Editing an antibody against a DUF1987 family protein

The target is a DUF1987 family protein from a Sphingobacteriaceae bacterium, or possibly one domain of it: MENIFIKGTKRTPEISLKLNGFMSINGISIPEDATEFYRATMEWLDKYEKLDPENINLRINFVYINTTSTSMMLRILKKVFAVCSNKDNLKIVWTYETDDSDMFEQGKVLEKLVGHSFEFEQVDSLEDED

The starting binder is an antibody Fv, with its heavy chain (HC) and light chain (LC) each numbered sequentially: VH: QVQLQQWGAGLLKPSETLSLTCGVYGESKTAREWSWVRQPPGKRLEWIGEILDKNTTYYHPSLKSRVTISLDMSKNQFSLNLTSVTAADTAVYFCARISPRQRGALYPWGQGTLVTVSS VL: DIQMTQSPSFVSASVGDRVTITCRASQGVSNFLAWYQQKPGKAPKLVIYAAKRLLSGVPSRFSGSGSGTEFTLTISSLQPEDFATYYCQHTLVNPSFGQGTKLEIK

The predicted pose of the binder on its target:
Amino acid sequence: MENIFIKGTKRTPEISLKLNGFMSINGISIPEDATEFYRATMEWLDKYEKLDPENINLRINFVYINTTSTSMMLRILKKVFAVCSNKDNLKIVWTYETDDSDMFEQGKVLEKLVGHSFEFEQVDSLEDED
Amino acid sequence: QVQLQQWGAGLLKPSETLSLTCGVYGESKTAREWSWVRQPPGKRLEWIGEILDKNTTYYHPSLKSRVTISLDMSKNQFSLNLTSVTAADTAVYFCARISPRQRGALYPWGQGTLVTVSS
Amino acid sequence: DIQMTQSPSFVSASVGDRVTITCRASQGVSNFLAWYQQKPGKAPKLVIYAAKRLLSGVPSRFSGSGSGTEFTLTISSLQPEDFATYYCQHTLVNPSFGQGTKLEIK
């Protein structure tokens, strides 16, 4: 199995999943079919579980996420929790923009539902494109 | 700086196919996603659809059966085809760039092409 | 579909006036809201994105506010070049535009 990279679009996040355990999900998630979009990620994690990974560092930075994507993220996060054989070596970083208290609270809800502590990191607001 | 220039025939008869092309000029590493919008005379702007990569398109439900947006990466061009036109399709048609840093806002726009469908 | 409604449809104002235009979405759009300025015979120009962020090069007399379903565009001191039609647009799935607000010289 290999690392995967999914390029982000206006409607779907960038996803980077590496065999060394460094993972990231960034951008906007409003796909019309969230189950279909995230299928490759779930299948990759199913295969990755068989390698019995000891260390996982997952970084999540959503500008916006819709309800069906939030449901899929819960499933992904629970899968990542189950996959990492040593829970002390599992690091989940939930990022949010400075004025985005809704994104912060969404991360807190997911943290509670997963049952594992996240690290919360505030990031800068988007800048103009020149 | 990205710039858009558009061209195509501006006078059509009913049942013909509208065909417009938008050329992409200038430098941008993030300019990858494109949209078509139209404006009937004296009326609001109407989103027609968008193309997010060669194989990923979305269309307004009312136009979905008649519209095709295509991307030609070798020419840095994207196009709009609208089949079976009627007088209701008379409008100024604009191409535009979808800006990810501006959260999907349209910037910049092409100059516009008036398309008139005879009654 | 998310429908966008602007008010008023027309504003008659003088240079130096403060002008406020309102945009309402039929469903929440978070801060995925843009404002465009359009002059006759020209393409729209982006003024505000993400509800309140000014595009680089737009004069500071323009400001945006709101989130969710209610949004405003304000011009604090109207200049001659500001007379135009203004449109709001949500930028989520199947984006749509308001009907426009024409700002005319009194």

All structures and binding effects here are computed rather than measured, so they may be mistaken.

In the HC R101Y variant, the predicted bond with the target is about as strong as in the baseline, which for now is the starting design. HC R101, in CDR-H3, only grazes L126 and E127 in the target's tail. Tyrosine rests against target D128 and E129 instead, and elsewhere HC R32 is no longer close to the like charge of target K7. Both shifts sound useful, but contact with an acidic, probably mobile chain end may be worth little. The arginine stays.

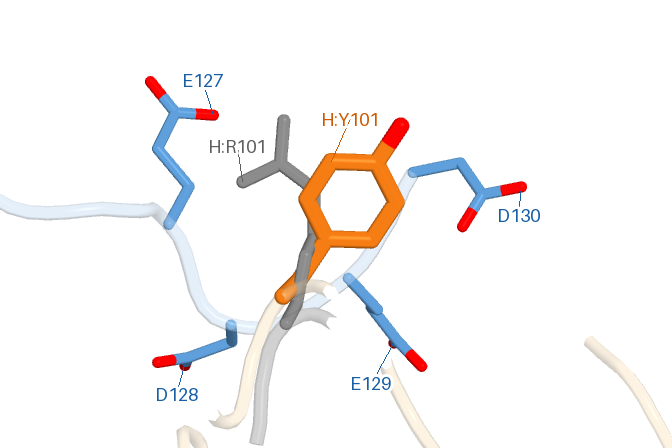
HC R101Y beside target E127, D128, E129 and D130, with the old side chain in gray, the new one in orange and target residues in blue. Each close-up shows one of several predicted models, with close polar atoms joined by dashes; only those that persist from model to model count as bonds in the text.

Swapped into the baseline, HC S28K does not appreciably alter predicted binding. Neither serine nor lysine at this CDR-H1 position keeps a steady contact with the target. The target has plenty of acidic residues, but an added positive charge seems to do little without a partner in reach. The edit is left out.

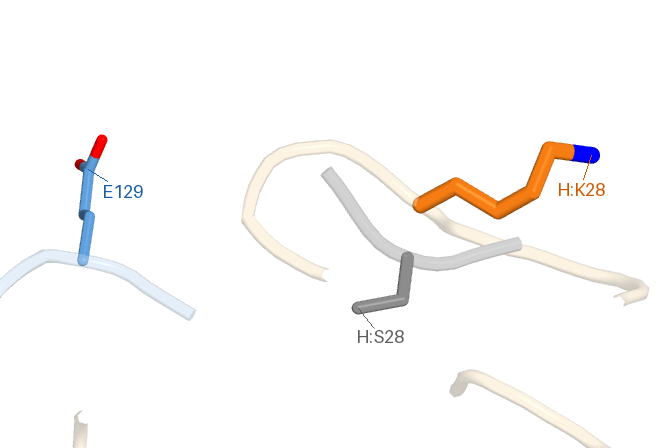
HC S28K, shown with target E129.

If LC S30K is made, the binder is expected to bind the target better. The serine in CDR-L1 lies against target Y64. Lysine keeps that contact and also reaches target D100 to form a salt bridge. Its build suits the spot, with a hydrocarbon stem to lie along the aromatic ring and a charged tip to meet the carboxylate. Elsewhere, HC R101 picks up contact with target D130, and LC R53 loses its salt bridge to target E97. The new pairing with D100 is the likeliest source of the net gain, and LC K30 joins the baseline.

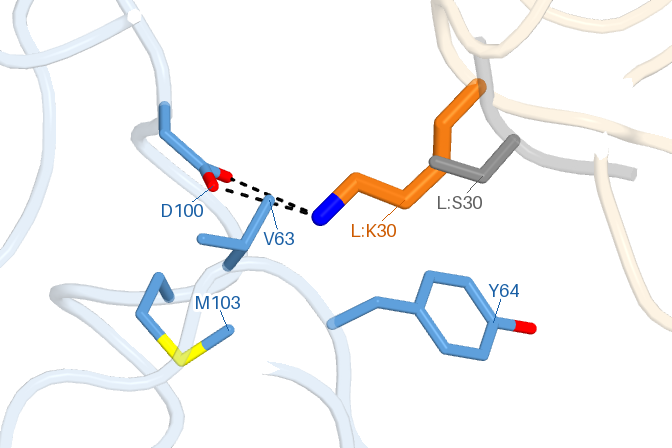
LC S30K with target V63, Y64, D100 and M103.

The binder bearing HC E33D is predicted to engage the target less tightly than the baseline does. HC E33, in CDR-H1, sits against target T9 and K10 and hydrogen bonds to the K10 backbone. Aspartate keeps the hydrogen bond and the T9 contact but no longer nestles against K10, and HC R101 also slips away from target D130. The charge is unchanged, which suggests that glutamate's extra methylene matters for the fit against the lysine. The baseline keeps HC E33.

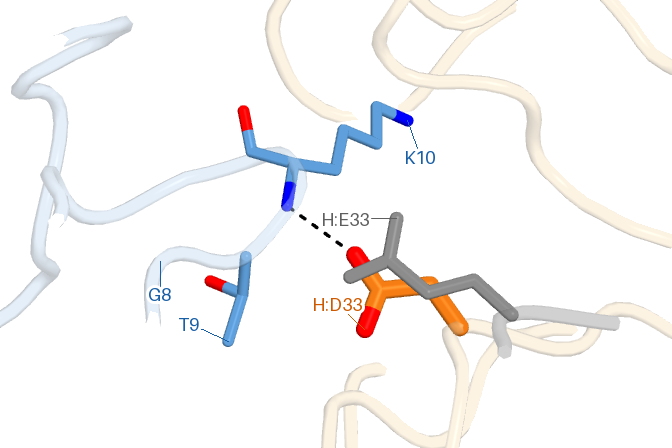
HC E33D with target G8, T9 and K10.

From what the model says, LC V93G likely enhances binding. The valine in CDR-L3 makes a hydrophobic contact with target I30. Glycine gives that up, but the binder's backbone at this position now hydrogen bonds to target K10 and R11. Removing a branched side chain may let the loop settle closer, or adopt a shape that valine resists. LC G93 is carried forward alongside LC K30.

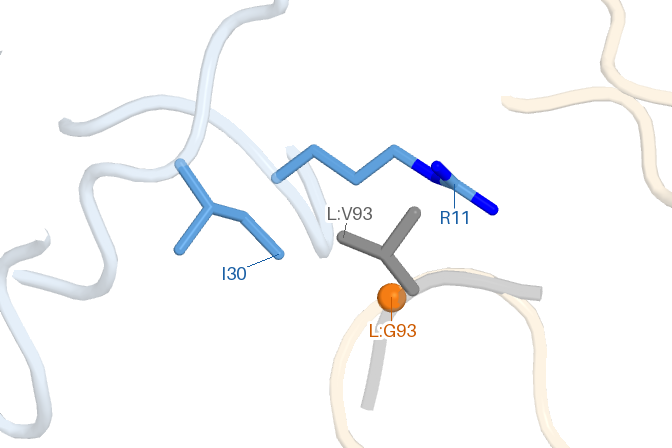
LC V93G with target R11 and I30.

As for HC L52F, the binder ends up binding worse in the prediction. Leucine at this CDR-H2 position touches target T9, K10 and R11, while phenylalanine touches only T9. Lysine and arginine have long nonpolar stems that a leucine can fit against, and a rigid, flat ring apparently cannot follow the same contour. The leucine is retained.

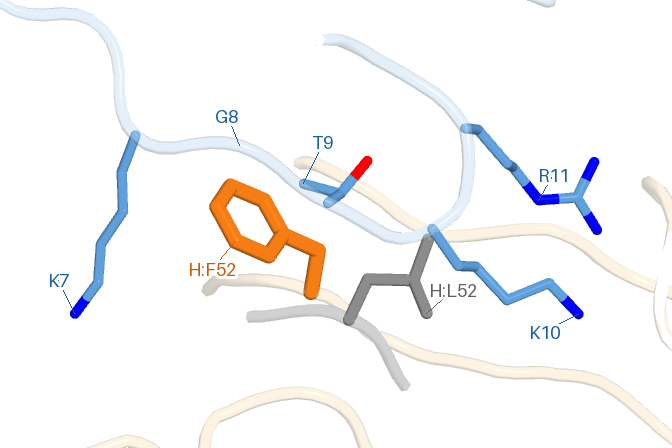
HC L52F beside the target stretch from K7 to R11.

In the LC G93Q variant, the modelled bond with the target is weaker than in the baseline. Glutamine keeps the backbone hydrogen bonds to target K10 and R11 and restores the contact with target I30 that valine had. On contacts alone it looks like the best of both, so they do not explain the loss. Since glycine beats both valine and glutamine, a side chain here may cost more in crowding or backbone strain than touching I30 returns. LC G93 stays.

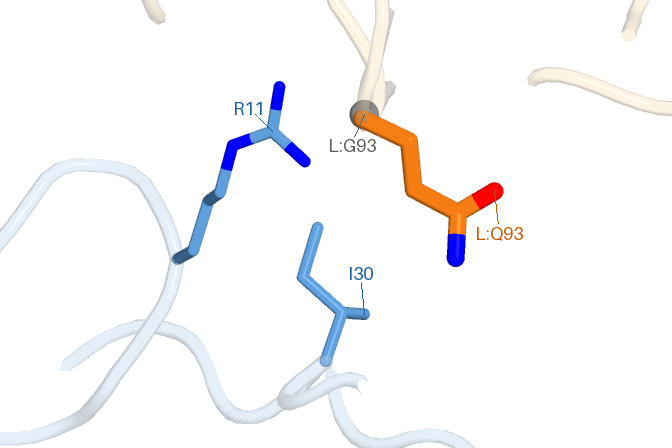
LC G93Q with target R11 and I30.

Swapped into the baseline, LC L92F impairs predicted binding. The leucine in CDR-L3 leans on target Y64, and so does the phenylalanine. The difference lies next door, where LC K30 and LC F32 both lose their contact with that tyrosine. The larger ring seems to claim Y64 at its neighbors' expense, whereas leucine leaves room to share it. The edit is dropped.

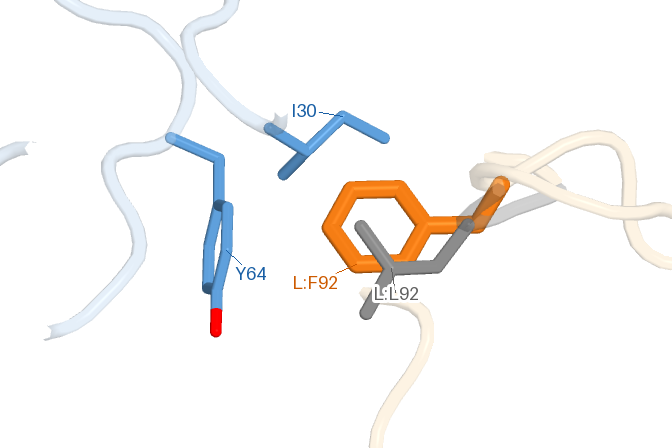
LC L92F with target I30 and Y64.

If LC N94F is made, the binder is expected to bind the target far worse. The asparagine, also in CDR-L3, hydrogen bonds to target R11. Phenylalanine lies against R11 but has no polar group to make that bond, and a contact between HC R101 and target E129 disappears as well. Aromatic rings often pair well with arginine, but here the arginine probably needs a compact hydrogen bond acceptor, and the added bulk may compound the loss. LC N94 remains.

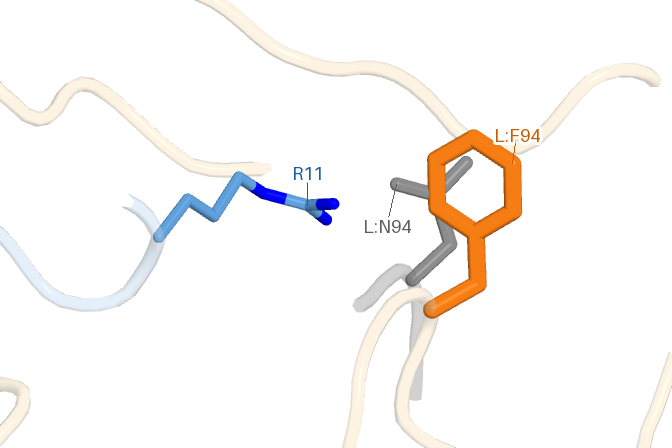
LC N94F with target R11.

The binder bearing HC G104N is predicted to engage the target more tightly than the baseline does. The glycine in CDR-H3 has no lasting contact with the target. Asparagine reaches target K10, which is already flanked by HC E33, HC E50 and HC I98. A modest polar side chain plausibly fills spare room around the lysine without putting a greasy group beside its charge. HC N104 enters the baseline with LC K30 and LC G93.

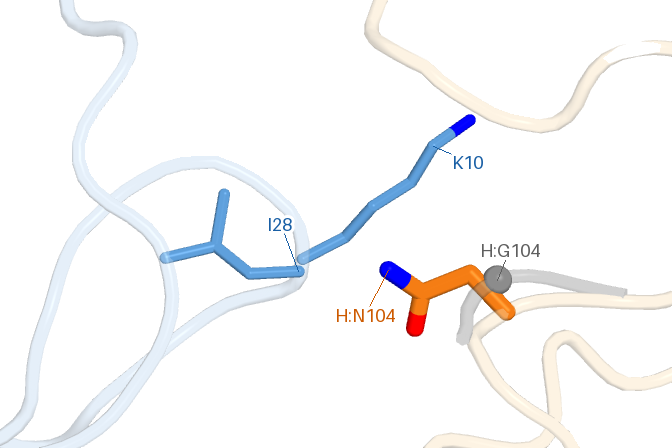
HC G104N with target K10 and I28.

From what the model says, HC R101K likely has little effect on binding. In the current baseline, the arginine brushes target E127, D128 and D130, and lysine brushes only E127. LC R53 meanwhile gains a hydrogen bond to target S125. As with tyrosine at this position, rearranging light contacts along the target's tail seems to count for little. HC R101 is kept.

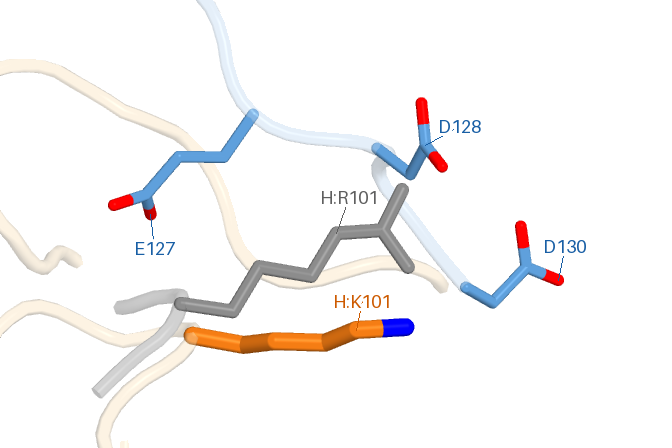
HC R101K with target E127, D128 and D130.

As for HC R103Y, the binder ends up with about the same predicted binding as before. This CDR-H3 arginine lies against target V63 and forms a salt bridge with target E97. Tyrosine also covers V63, and offers E97 a hydrogen bond instead. The position appears to need a nonpolar body with a hydrogen bond donor at its tip, and a positive charge may be optional. With nothing gained, the arginine stays.

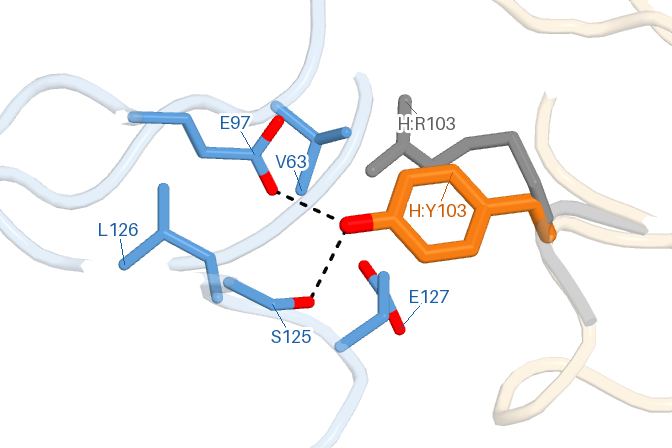
HC R103Y with target V63, E97, S125, L126 and E127.

In the LC L92W variant, the computed bond with the target is much weaker than in the baseline. Tryptophan loses the leucine's contact with target Y64 and meets target I30 instead. Together with the phenylalanine result, this suggests a space sized for leucine, where one ring disturbs the neighbors and a fused pair of rings cannot take up the original position. The baseline keeps LC L92.

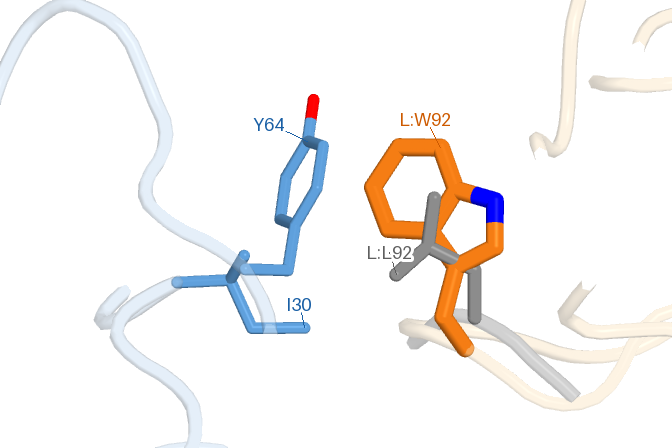
LC L92W with target I30 and Y64.

Swapped into the baseline, HC A31D leaves predicted binding essentially unchanged. The alanine in CDR-H1 has no consistent target contact. Aspartate touches target K7, though without forming a salt bridge, and HC R101 gains a salt bridge to target E129. These contacts are probably at the wet edge of the interface, where water competes well for charged groups. The edit is not carried forward.

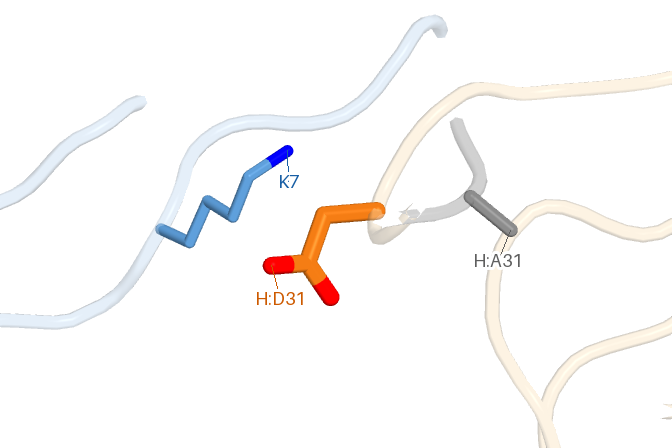
HC A31D with target K7, with the old binder laid onto the new pose.

If HC L52E is made, the binder is expected to bind the target worse. A negative charge near target K10 and R11 looks attractive, but glutamate pairs with neither. Like phenylalanine, it keeps only the T9 contact and loses the leucine's hold on K10 and R11. HC E50 already forms salt bridges with both, so the role of HC L52 seems to be a nonpolar fit along their stems. The leucine stays.

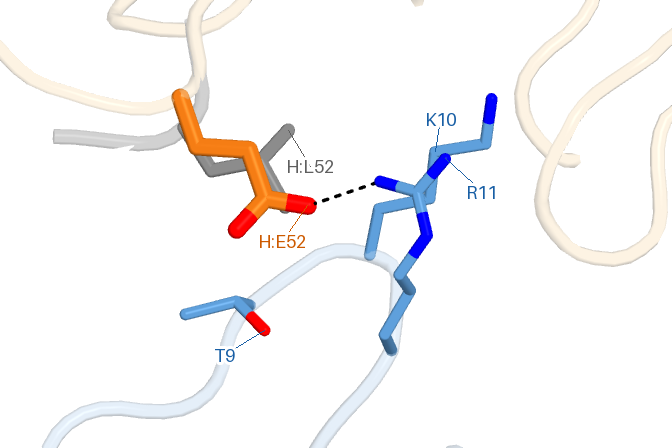
HC L52E with target T9, K10 and R11.

The best design overall carries LC S30K, LC V93G and HC G104N. It is predicted to bind far better than the starting design, and its modelled interface is a confident one.

Its sequence is: VH: QVQLQQWGAGLLKPSETLSLTCGVYGESKTAREWSWVRQPPGKRLEWIGEILDKNTTYYHPSLKSRVTISLDMSKNQFSLNLTSVTAADTAVYFCARISPRQRNALYPWGQGTLVTVSS VL: DIQMTQSPSFVSASVGDRVTITCRASQGVKNFLAWYQQKPGKAPKLVIYAAKRLLSGVPSRFSGSGSGTEFTLTISSLQPEDFATYYCQHTLGNPSFGQGTKLEIK

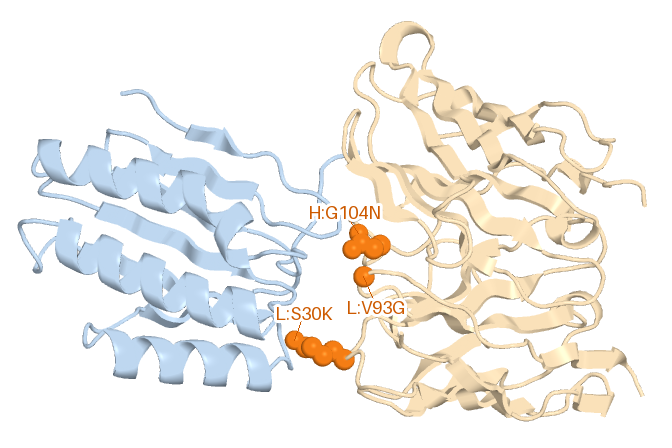
The whole final complex, with the target in pale blue, the binder in pale orange and the side chains that differ from the start as orange spheres.

The predictions favor a binder that closely surrounds the target's T9, K10 and R11 loop. That means glutamate's full length at HC 33, leucine at HC 52, a small polar asparagine at HC 104, glycine at LC 93 and a hydrogen-bonding asparagine at LC 94. HC E50 supplies the salt bridges, with HC I98 against target K10 and HC Y58 against target R11 and E32, though the importance of these unedited residues is untested.

On the patch around target Y64, the predictions favor lysine at LC 30 to reach target D100, and leucine at LC 92, which shares the tyrosine with LC K30 and LC F32. At HC 103, either arginine or tyrosine can cover target V63 and bond to target E97.

They argue against aromatic bulk at HC 52, LC 92 and LC 94, an acid at HC 52, a shorter acid at HC 33, and valine or glutamine at LC 93. The edits at HC 28, 31 and 101 make little predicted difference, so this target seems to reward a close fit at its basic loop and around Y64 more than extra contacts at the rim or along its acidic tail.